A phenylalanine sits in a surface loop of a RelE/ParE family toxin, from a type II toxin-antitoxin system, and a nanobody is modelled against this loop and the strands beside it. All structures and effects described here come from computation, not experiment.

Target: MWEVKVGKDVLKRAEKLPPANRKKLLEFIRGLYVTPFPQGFDVVPVKGKKAKKFGKRGVYRVRIGDYRLIYTVNWEDRIISLVELNPRGRAYK

Starting nanobody: EVQLVESGGGVVQPGGSLRLSCVASRIDYRLGHMAWYRQTPGNQRDWLATIDEDDDTHYADSVKGRFTVSRDNAKNTVYLQMNSLRPEDTALYYCRDMDNGYWGQGTLVTVSS

Backbone model:
């Protein structure tokens, strides 16, 4: 079992999500209590300067509909922290 | 264009052991942050273990203490050593390149008496 913490910025953005994206996010969060890599979601490690911003270790990104969620995994304490939620298309084109 | 290839699956009795291997189809492609998953019919793939570029390893509770993920950099190969196998470990086993999302074709492990 994992403890899941939702950062204040993530919580605020989640409250304003369209219903379909919010449903997908809740499904992902329910999975995180069981495993850091819930089935049915495409998780990618985050590296470089972005990973260092969040403490270097166990930093991952997942696609939630039109959004990207960044979370961290503290393997020793078994804590998963949701730290950033942004629209997917924000930095392209 | 990169394919991962798993091997080492087979039929084994409960309590037995198998070692799975994972290689890339291109010799110039270095395996980095890698994971093992398994899948039973009608279900999605379940995460089992990871090994990162620094050889730090982590395991799902269902396999911790029984399975070991490792790497041989000289052979550019990632392994899953499976010990104390149980009938519920029967599944298709996949390696995954976490960085780029590549999957292998799977290798079948059957644990039956």
């Amino acid at each position: 079992m994992w403890e899941v913490k939702v950062g204040k910025d993530v919580l605020k953005r989640a409250e304003k999500l369209p219903p379909a994206n919010r449903k997908k996010l809740l499904e992902f969060i329910r999975g995180l209590y069981v495993t850091p890599f819930p089935q049915g979601f495409d998780v990618v490690p985050v590296k470089g300067k972005k990973a260092k911003k969040f403490g270097k270790r166990g930093v991952y990104r997942v696609r939630i509909g039109d959004y990207r969620l960044i979370y961290t995994v503290n393997w020793e304490d078994r804590i998963i922290s949701l730290v950033e939620l942004n629209p997917r298309g924000r930095a392209y084109k | 264009e990169v394919q991962l290839v798993e091997s080492g699956g087979g039929v084994v009795q409960p309590g037995g052991s198998l070692r799975l291997s994972c290689v890339a189809s291109r010799i110039d492609y270095r395996l980095g942050h890698m994971a093992w998953y398994r899948q039973t019919p009608g279900n999605q793939r379940d995460w089992l273990a990871t090994i990162d570029e620094d050889d730090d390893t982590h395991y799902a509770d269902s396999v911790k203490g029984r399975f070991t993920v490792s790497r041989d950099n000289a052979k550019n190969t990632v392994y899953l050593q499976m010990n104390s196998l149980r009938p519920e470990d029967t599944a298709l086993y996949y390696c995954r390149d976490m960085d780029n999302g590549y999957w292998g074709q799977g290798t079948l492990v059957t644990v039956s008496s």

Numbering is sequential along each chain, not by an antibody scheme. Every change is in the nanobody, and each variant is compared with the parent sequence, the best design up to that point.

His33Trp+Asp99Ile replaces a CDR1 histidine lying against the target's Pro45 and Tyr60, and a CDR3 aspartate paired with its Lys47. The combination pushes predicted binding sharply downward. No reliable complex emerges, so the two effects cannot be separated.

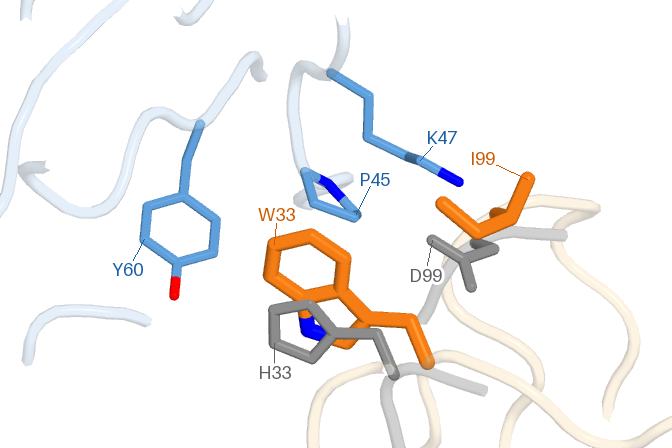
His33Trp+Asp99Ile near target Pro45, Lys47 and Tyr60, with old side chains gray, new ones orange and target residues blue. These views use one predicted model apiece and draw its polar contacts as dashes; the text goes by what most predictions agree on, which may be fewer bonds.

Thr50Lys+Arg96Trp alters a CDR2 threonine touching the target's Phe37, and a CDR3 arginine bonded to its Asp42 and Val43 backbone. Against the parent sequence, modelled binding is far weaker. The placement becomes uncertain; a charge beside the phenyl ring may contribute.

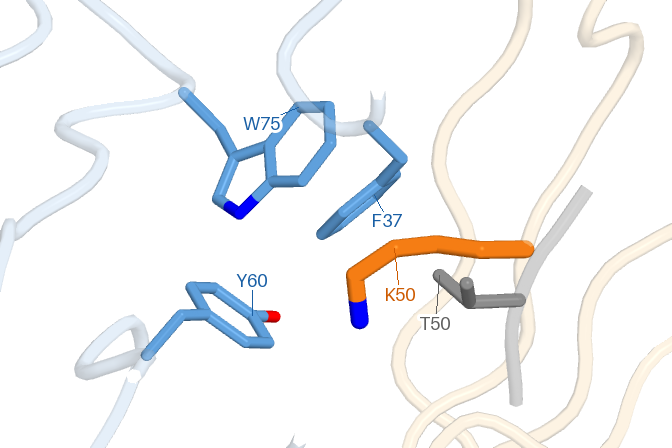
Thr50Lys with target Phe37, Tyr60 and Trp75.

His33Val+His58Tyr exchanges the histidine on target Pro45 and Tyr60, and a CDR2 histidine on target Trp75. Binding drops, per the model. The nanobody docks differently: Val33 meets the target's Phe54 and Arg57, while Tyr58 meets its Lys52, Gly55 and Lys56 backbone.

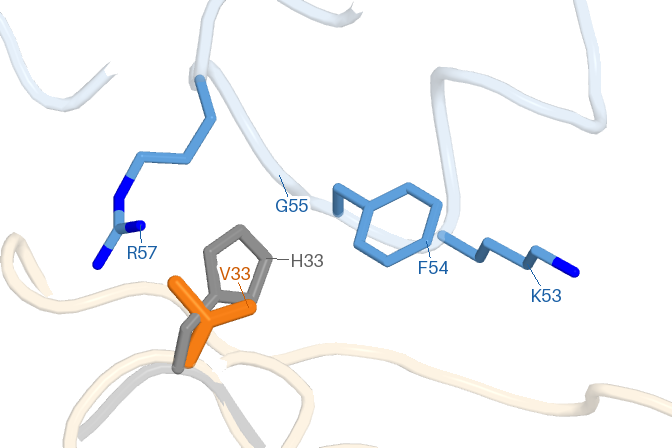
His33Val with target Lys53, Phe54, Gly55 and Arg57, the old binder overlaid on the new pose.

Arg96Trp alone removes the bonds to target Asp42 and Val43. Predicted affinity decreases. The indole only grazes Val43, probably a poor use of bulk at this polar spot, although the binder's Met98 gains target Tyr60. The loss is milder than with Thr50Lys present, which implicates that lysine.

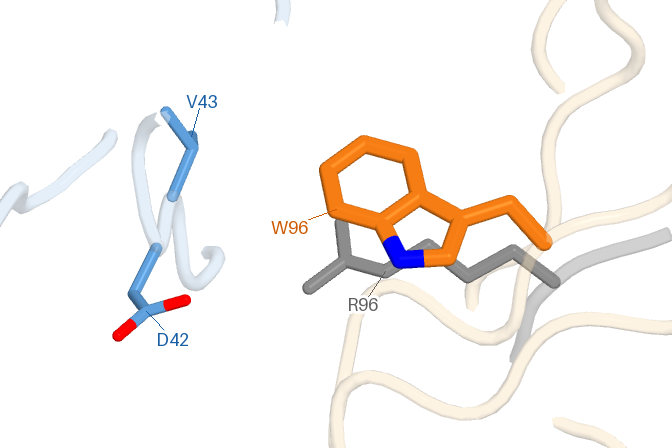
Arg96Trp with target Asp42 and Val43.

His58Met+Asp99Met replaces the partners of target Trp75 and Lys47. In this variant, computed recognition is much poorer. With no dependable pose, neither methionine can be singled out.

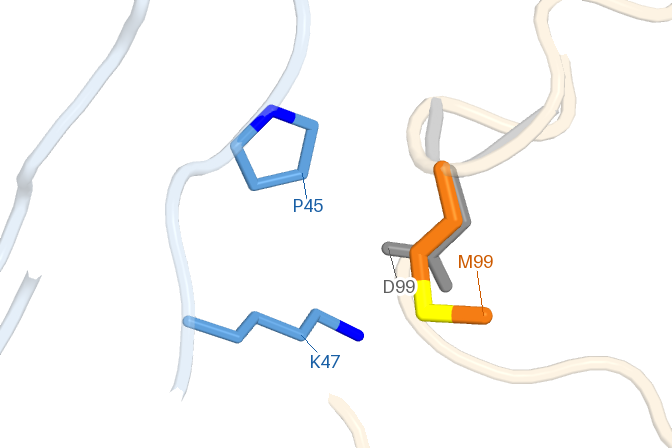
Asp99Met with target Pro45 and Lys47, the variant overlaid on the earlier pose.

Arg96Thr+Asp99Gly gives up the salt bridges to target Asp42 and Lys47. The pair moves predicted binding upward and becomes the parent sequence. Thr96 has no lasting partner, and Gly99 brushes target Val44 and Pro45. These contacts do not explain the gain, though a smaller CDR3 may approach the strand more easily.

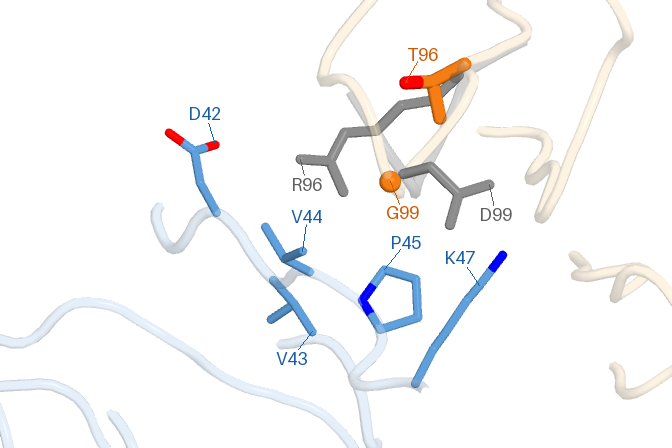
Arg96Thr+Asp99Gly with target Asp42, Val43, Val44, Pro45 and Lys47.

His33Phe changes only the ring on target Pro45 and Tyr60. Modelled binding is stronger, and the change is kept. Phe33 covers the target's Phe37, Val43 and Val44 as well, suggesting that a nonpolar ring suits this hydrophobic patch. The pose shifts, bringing the binder's Tyr37 to the target's Phe37 backbone, and its Tyr37 and Arg45 to target Gln39. Binder Glu53 loses target Lys47, and Met98 leaves target Pro45.

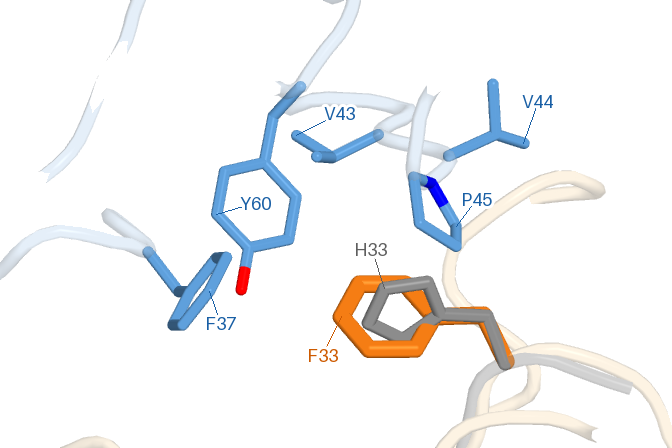
His33Phe with target Phe37, Val43, Val44, Pro45 and Tyr60, the old binder overlaid on the new pose.

Asp52Asn neutralizes a CDR2 residue that now pairs with target Lys47. Binding falls in the model. Asn52 merely skims target Pro45, and the binder's Asp56 also loses the lysine. Since the shape hardly changes, charge is probably what matters.

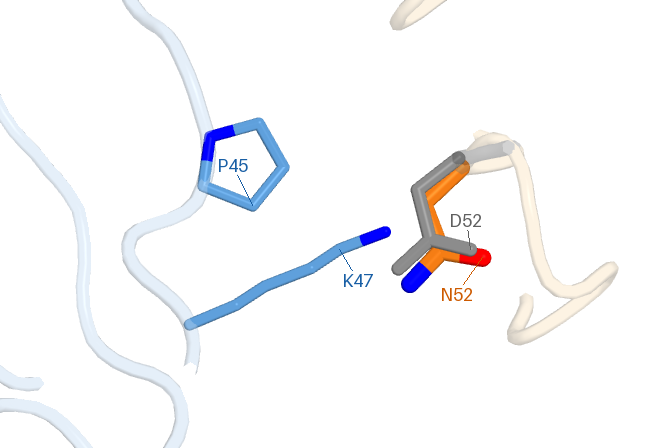
Asp52Asn with target Pro45 and Lys47.

Phe33His+Gly99Asp reverts the ring on the hydrophobic patch and the glycine, whose backbone now hydrogen-bonds to target Val43. Predicted affinity is lower. His33 touches only target Pro45 and Tyr60, hydrogen-bonding to the latter. As the pose shifts, binder Asp99 and Glu53 regain target Lys47, but framework contacts around target Gln39 are lost. The salt bridges apparently cannot repay the lost packing.

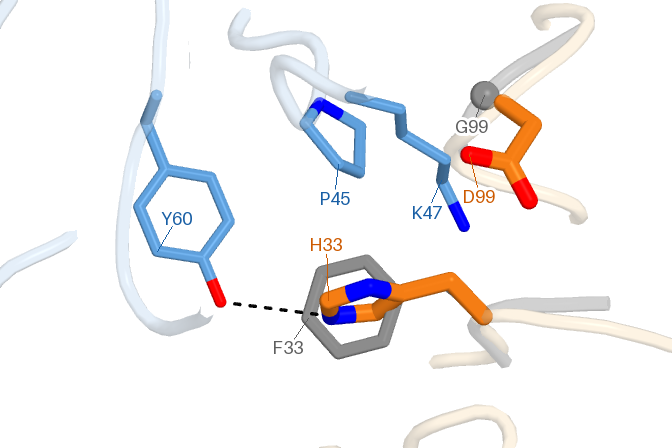
Phe33His+Gly99Asp with target Pro45, Lys47 and Tyr60, the old binder overlaid on the new pose.

His58Phe replaces a ring that both packs against and hydrogen-bonds to target Trp75. Computed recognition is far poorer, and no trustworthy pose remains. Phenylalanine cannot supply that hydrogen bond, a plausible cause.

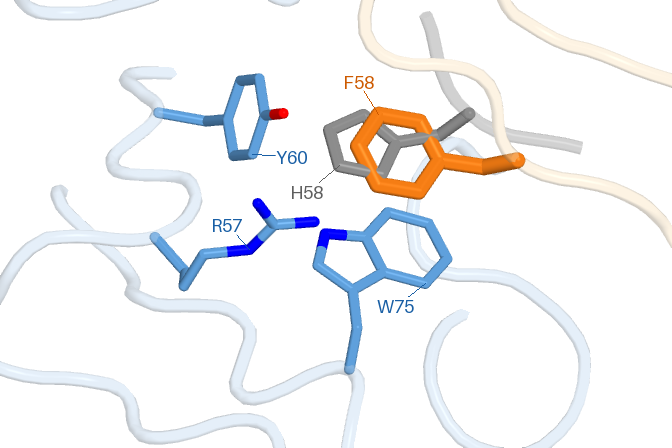
His58Phe with target Arg57, Tyr60 and Trp75.

Asp52Ser+Gly101Tyr alters the partner of target Lys47 and a CDR3 glycine grazing target Asp42. Together they send predicted binding steeply downward. Tyr101 reaches the target's Gly40, Phe41 and Asp42, but both Ser52 and the binder's Asp56 lose the lysine, echoing Asp52Asn.

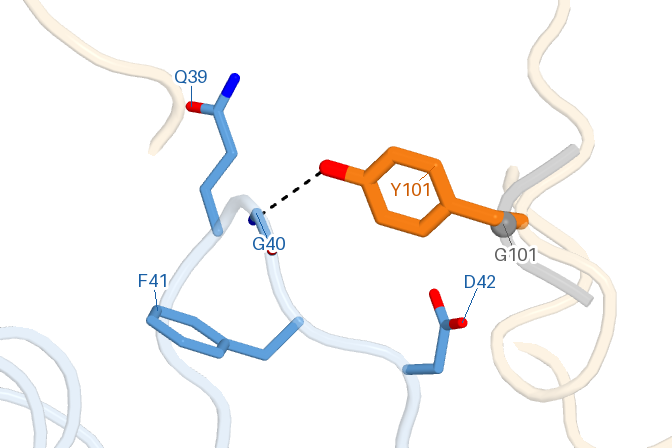
Gly101Tyr with target Gln39, Gly40, Phe41 and Asp42.

Phe33Leu+Asn100His changes the ring on the hydrophobic patch and a CDR3 residue at the fringe of target Asp42. Modelled binding is much weaker. His100 stays peripheral, while Leu33 misses target Phe37 and Val44. Reduced coverage is the likelier cause, though it is not isolated.

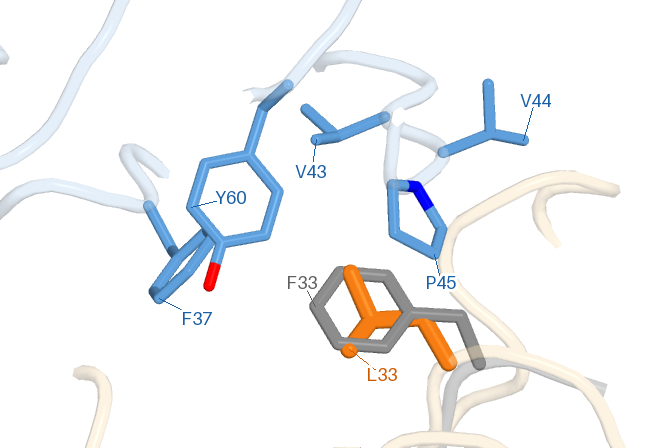
Phe33Leu with target Phe37, Val43, Val44, Pro45 and Tyr60.

Asp56Phe removes another CDR2 salt bridge to target Lys47. Binding holds roughly steady, per the model, and the parent sequence stands. Phe56 rests on target Arg57, which may offset the lost pairing.

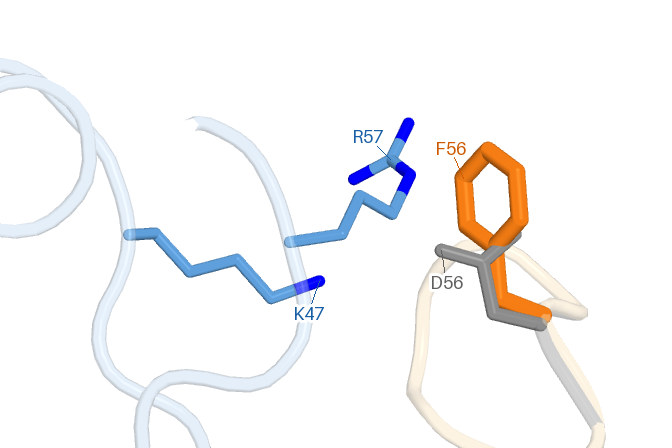
Asp56Phe with target Lys47 and Arg57.

Thr50Glu+Gly101Arg puts charges at the threonine on target Phe37 and the glycine near target Asp42. Predicted affinity decreases greatly, with no settled pose. As with Thr50Lys, a charge against the ring is suspect, but Arg101 may share the blame.

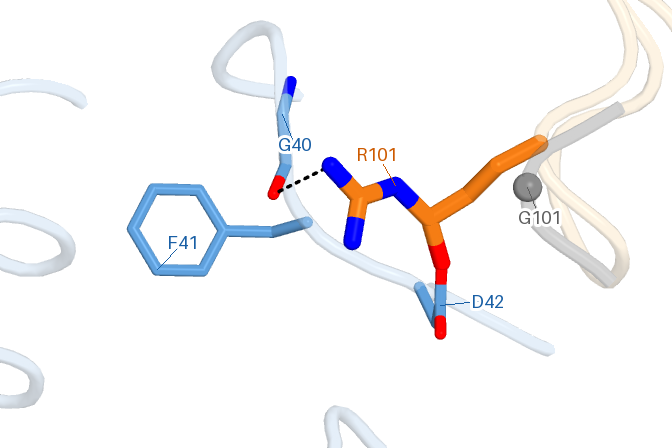
Gly101Arg with target Gly40, Phe41 and Asp42.

Asp55Gly trims a CDR2 residue with no persistent target contact. Computed recognition is intact, and the change is not adopted. Gly55 likewise has no partner, consistent with a position outside the interface.

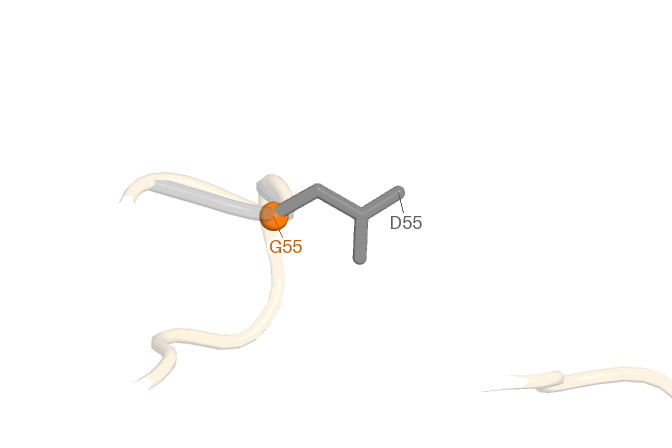
Asp55Gly, with no target residue close enough to draw.

Tyr29Ser+Thr96Arg changes residues in CDR1 and CDR3 that both lack a regular partner. This pushes predicted binding upward and gives the next parent sequence. Ser29 stays clear of the target. Arg96 pairs with target Asp42 and bonds to its Phe41 backbone, while binder Trp103 gains target Gln39. The restored arginine is the probable contributor, so its earlier removal may not have been what helped.

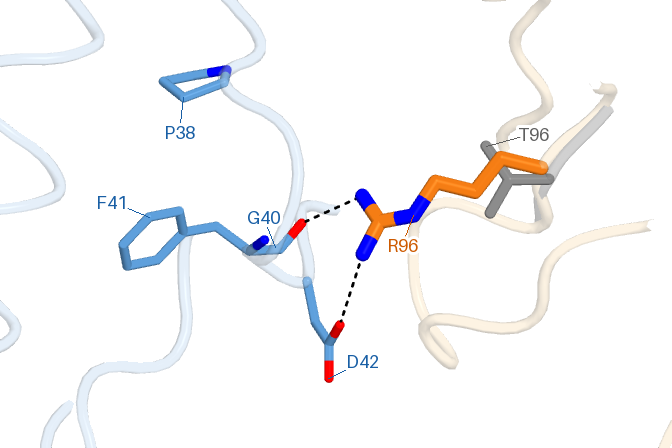
Thr96Arg with target Pro38, Gly40, Phe41 and Asp42.

Gly99Ala adds a methyl group where the backbone bonds to target Val43. Modelled binding is about equivalent, and glycine stays. The hydrogen bond survives, suggesting room for a small side chain.

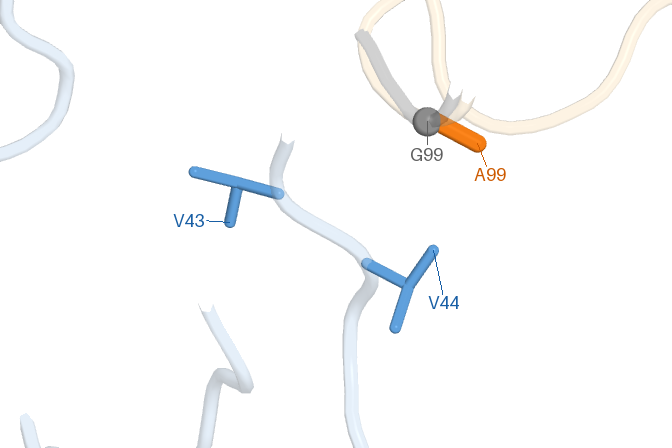
Gly99Ala with target Val43 and Val44.

Met98Phe replaces a CDR3 residue that lies on target Phe37 and Val43 and pairs with the Val43 backbone. Binding drops steeply in the model. Phe98 keeps the packing but loses the hydrogen bond. Binder Phe33 also loses target Val44, and binder Tyr37 and Gln44 lose target Gln39. The rigid ring may wedge the surfaces apart.

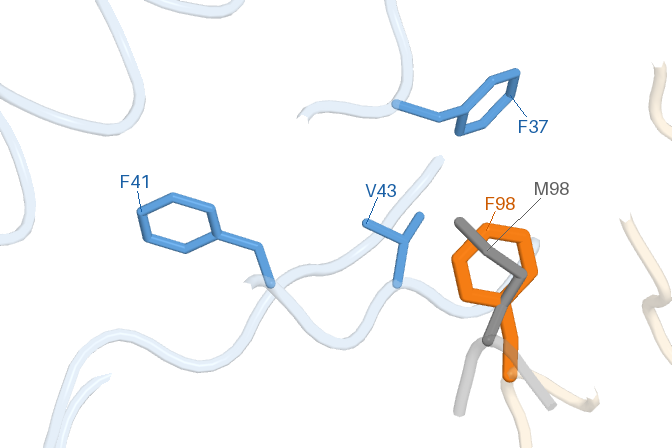
Met98Phe with target Phe37, Phe41 and Val43.

Phe33Ile+Gly101Asn alters the ring on the hydrophobic patch and the glycine beside target Asp42. Predicted affinity is far lower. Ile33 retains only target Pro45, while Asn101 bonds to target Asp42 and touches its Val44. The pose shifts, breaking the binder's Tyr37 and Arg45 contacts with the target loop and bringing its Lys64 near the like-charged target Arg78. The few new hydrogen bonds seem not to compensate.

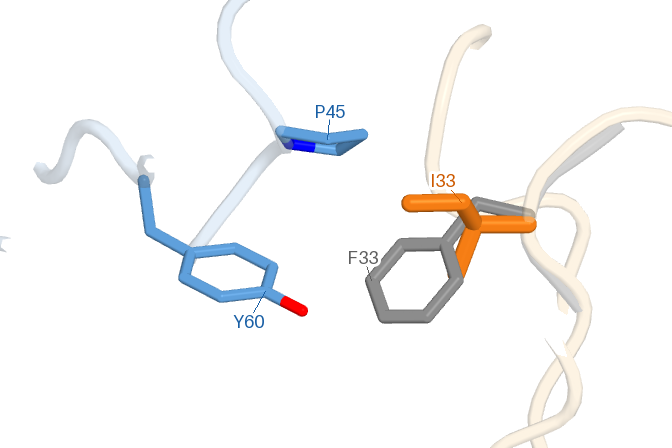
Phe33Ile with target Pro45 and Tyr60, the old binder overlaid on the new pose.

The best design carries Tyr29Ser+His33Phe+Asp99Gly, with Arg96 restored. Its interface is confidently modelled, and its predicted binding is far better than at the start.

Final nanobody: EVQLVESGGGVVQPGGSLRLSCVASRIDSRLGFMAWYRQTPGNQRDWLATIDEDDDTHYADSVKGRFTVSRDNAKNTVYLQMNSLRPEDTALYYCRDMGNGYWGQGTLVTVSS

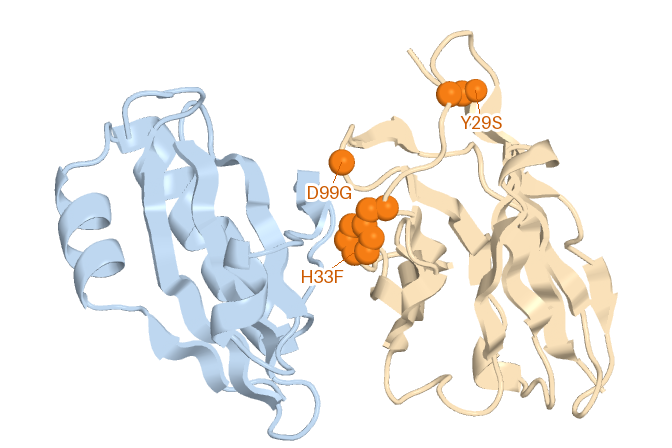
The final complex, with the target pale blue, the binder pale orange and side chains that differ from the start as orange spheres.

For this target, the predictions favor nonpolar coverage of its Phe37, Val43, Val44, Pro45 and Tyr60. In the binder, that means phenylalanine at 33, flexible methionine at 98 and uncharged threonine at 50. Glycine or alanine suits position 99, whose backbone joins that of Met98 in bonding to target Val43.

Around this core, the models favor Asp52 for target Lys47, His58 for target Trp75 and probably Arg96 for target Asp42. Asp55 and Asp56 each appear replaceable. The unvaried framework also takes part: Trp47 lies on target Pro36, Phe37 and Trp75, Asp61 pairs with target Arg78, and Tyr37, Gln44, Arg45 and Trp103 surround target Gln39.

The predictions argue against neutralizing Asp52, and against tryptophan at 96 or phenylalanine at 58 or 98. Aliphatic residues or tryptophan at 33, charges at 50, large hydrophobic residues at 99 and replacements for Gly101 also fare poorly, although each appears only alongside another change.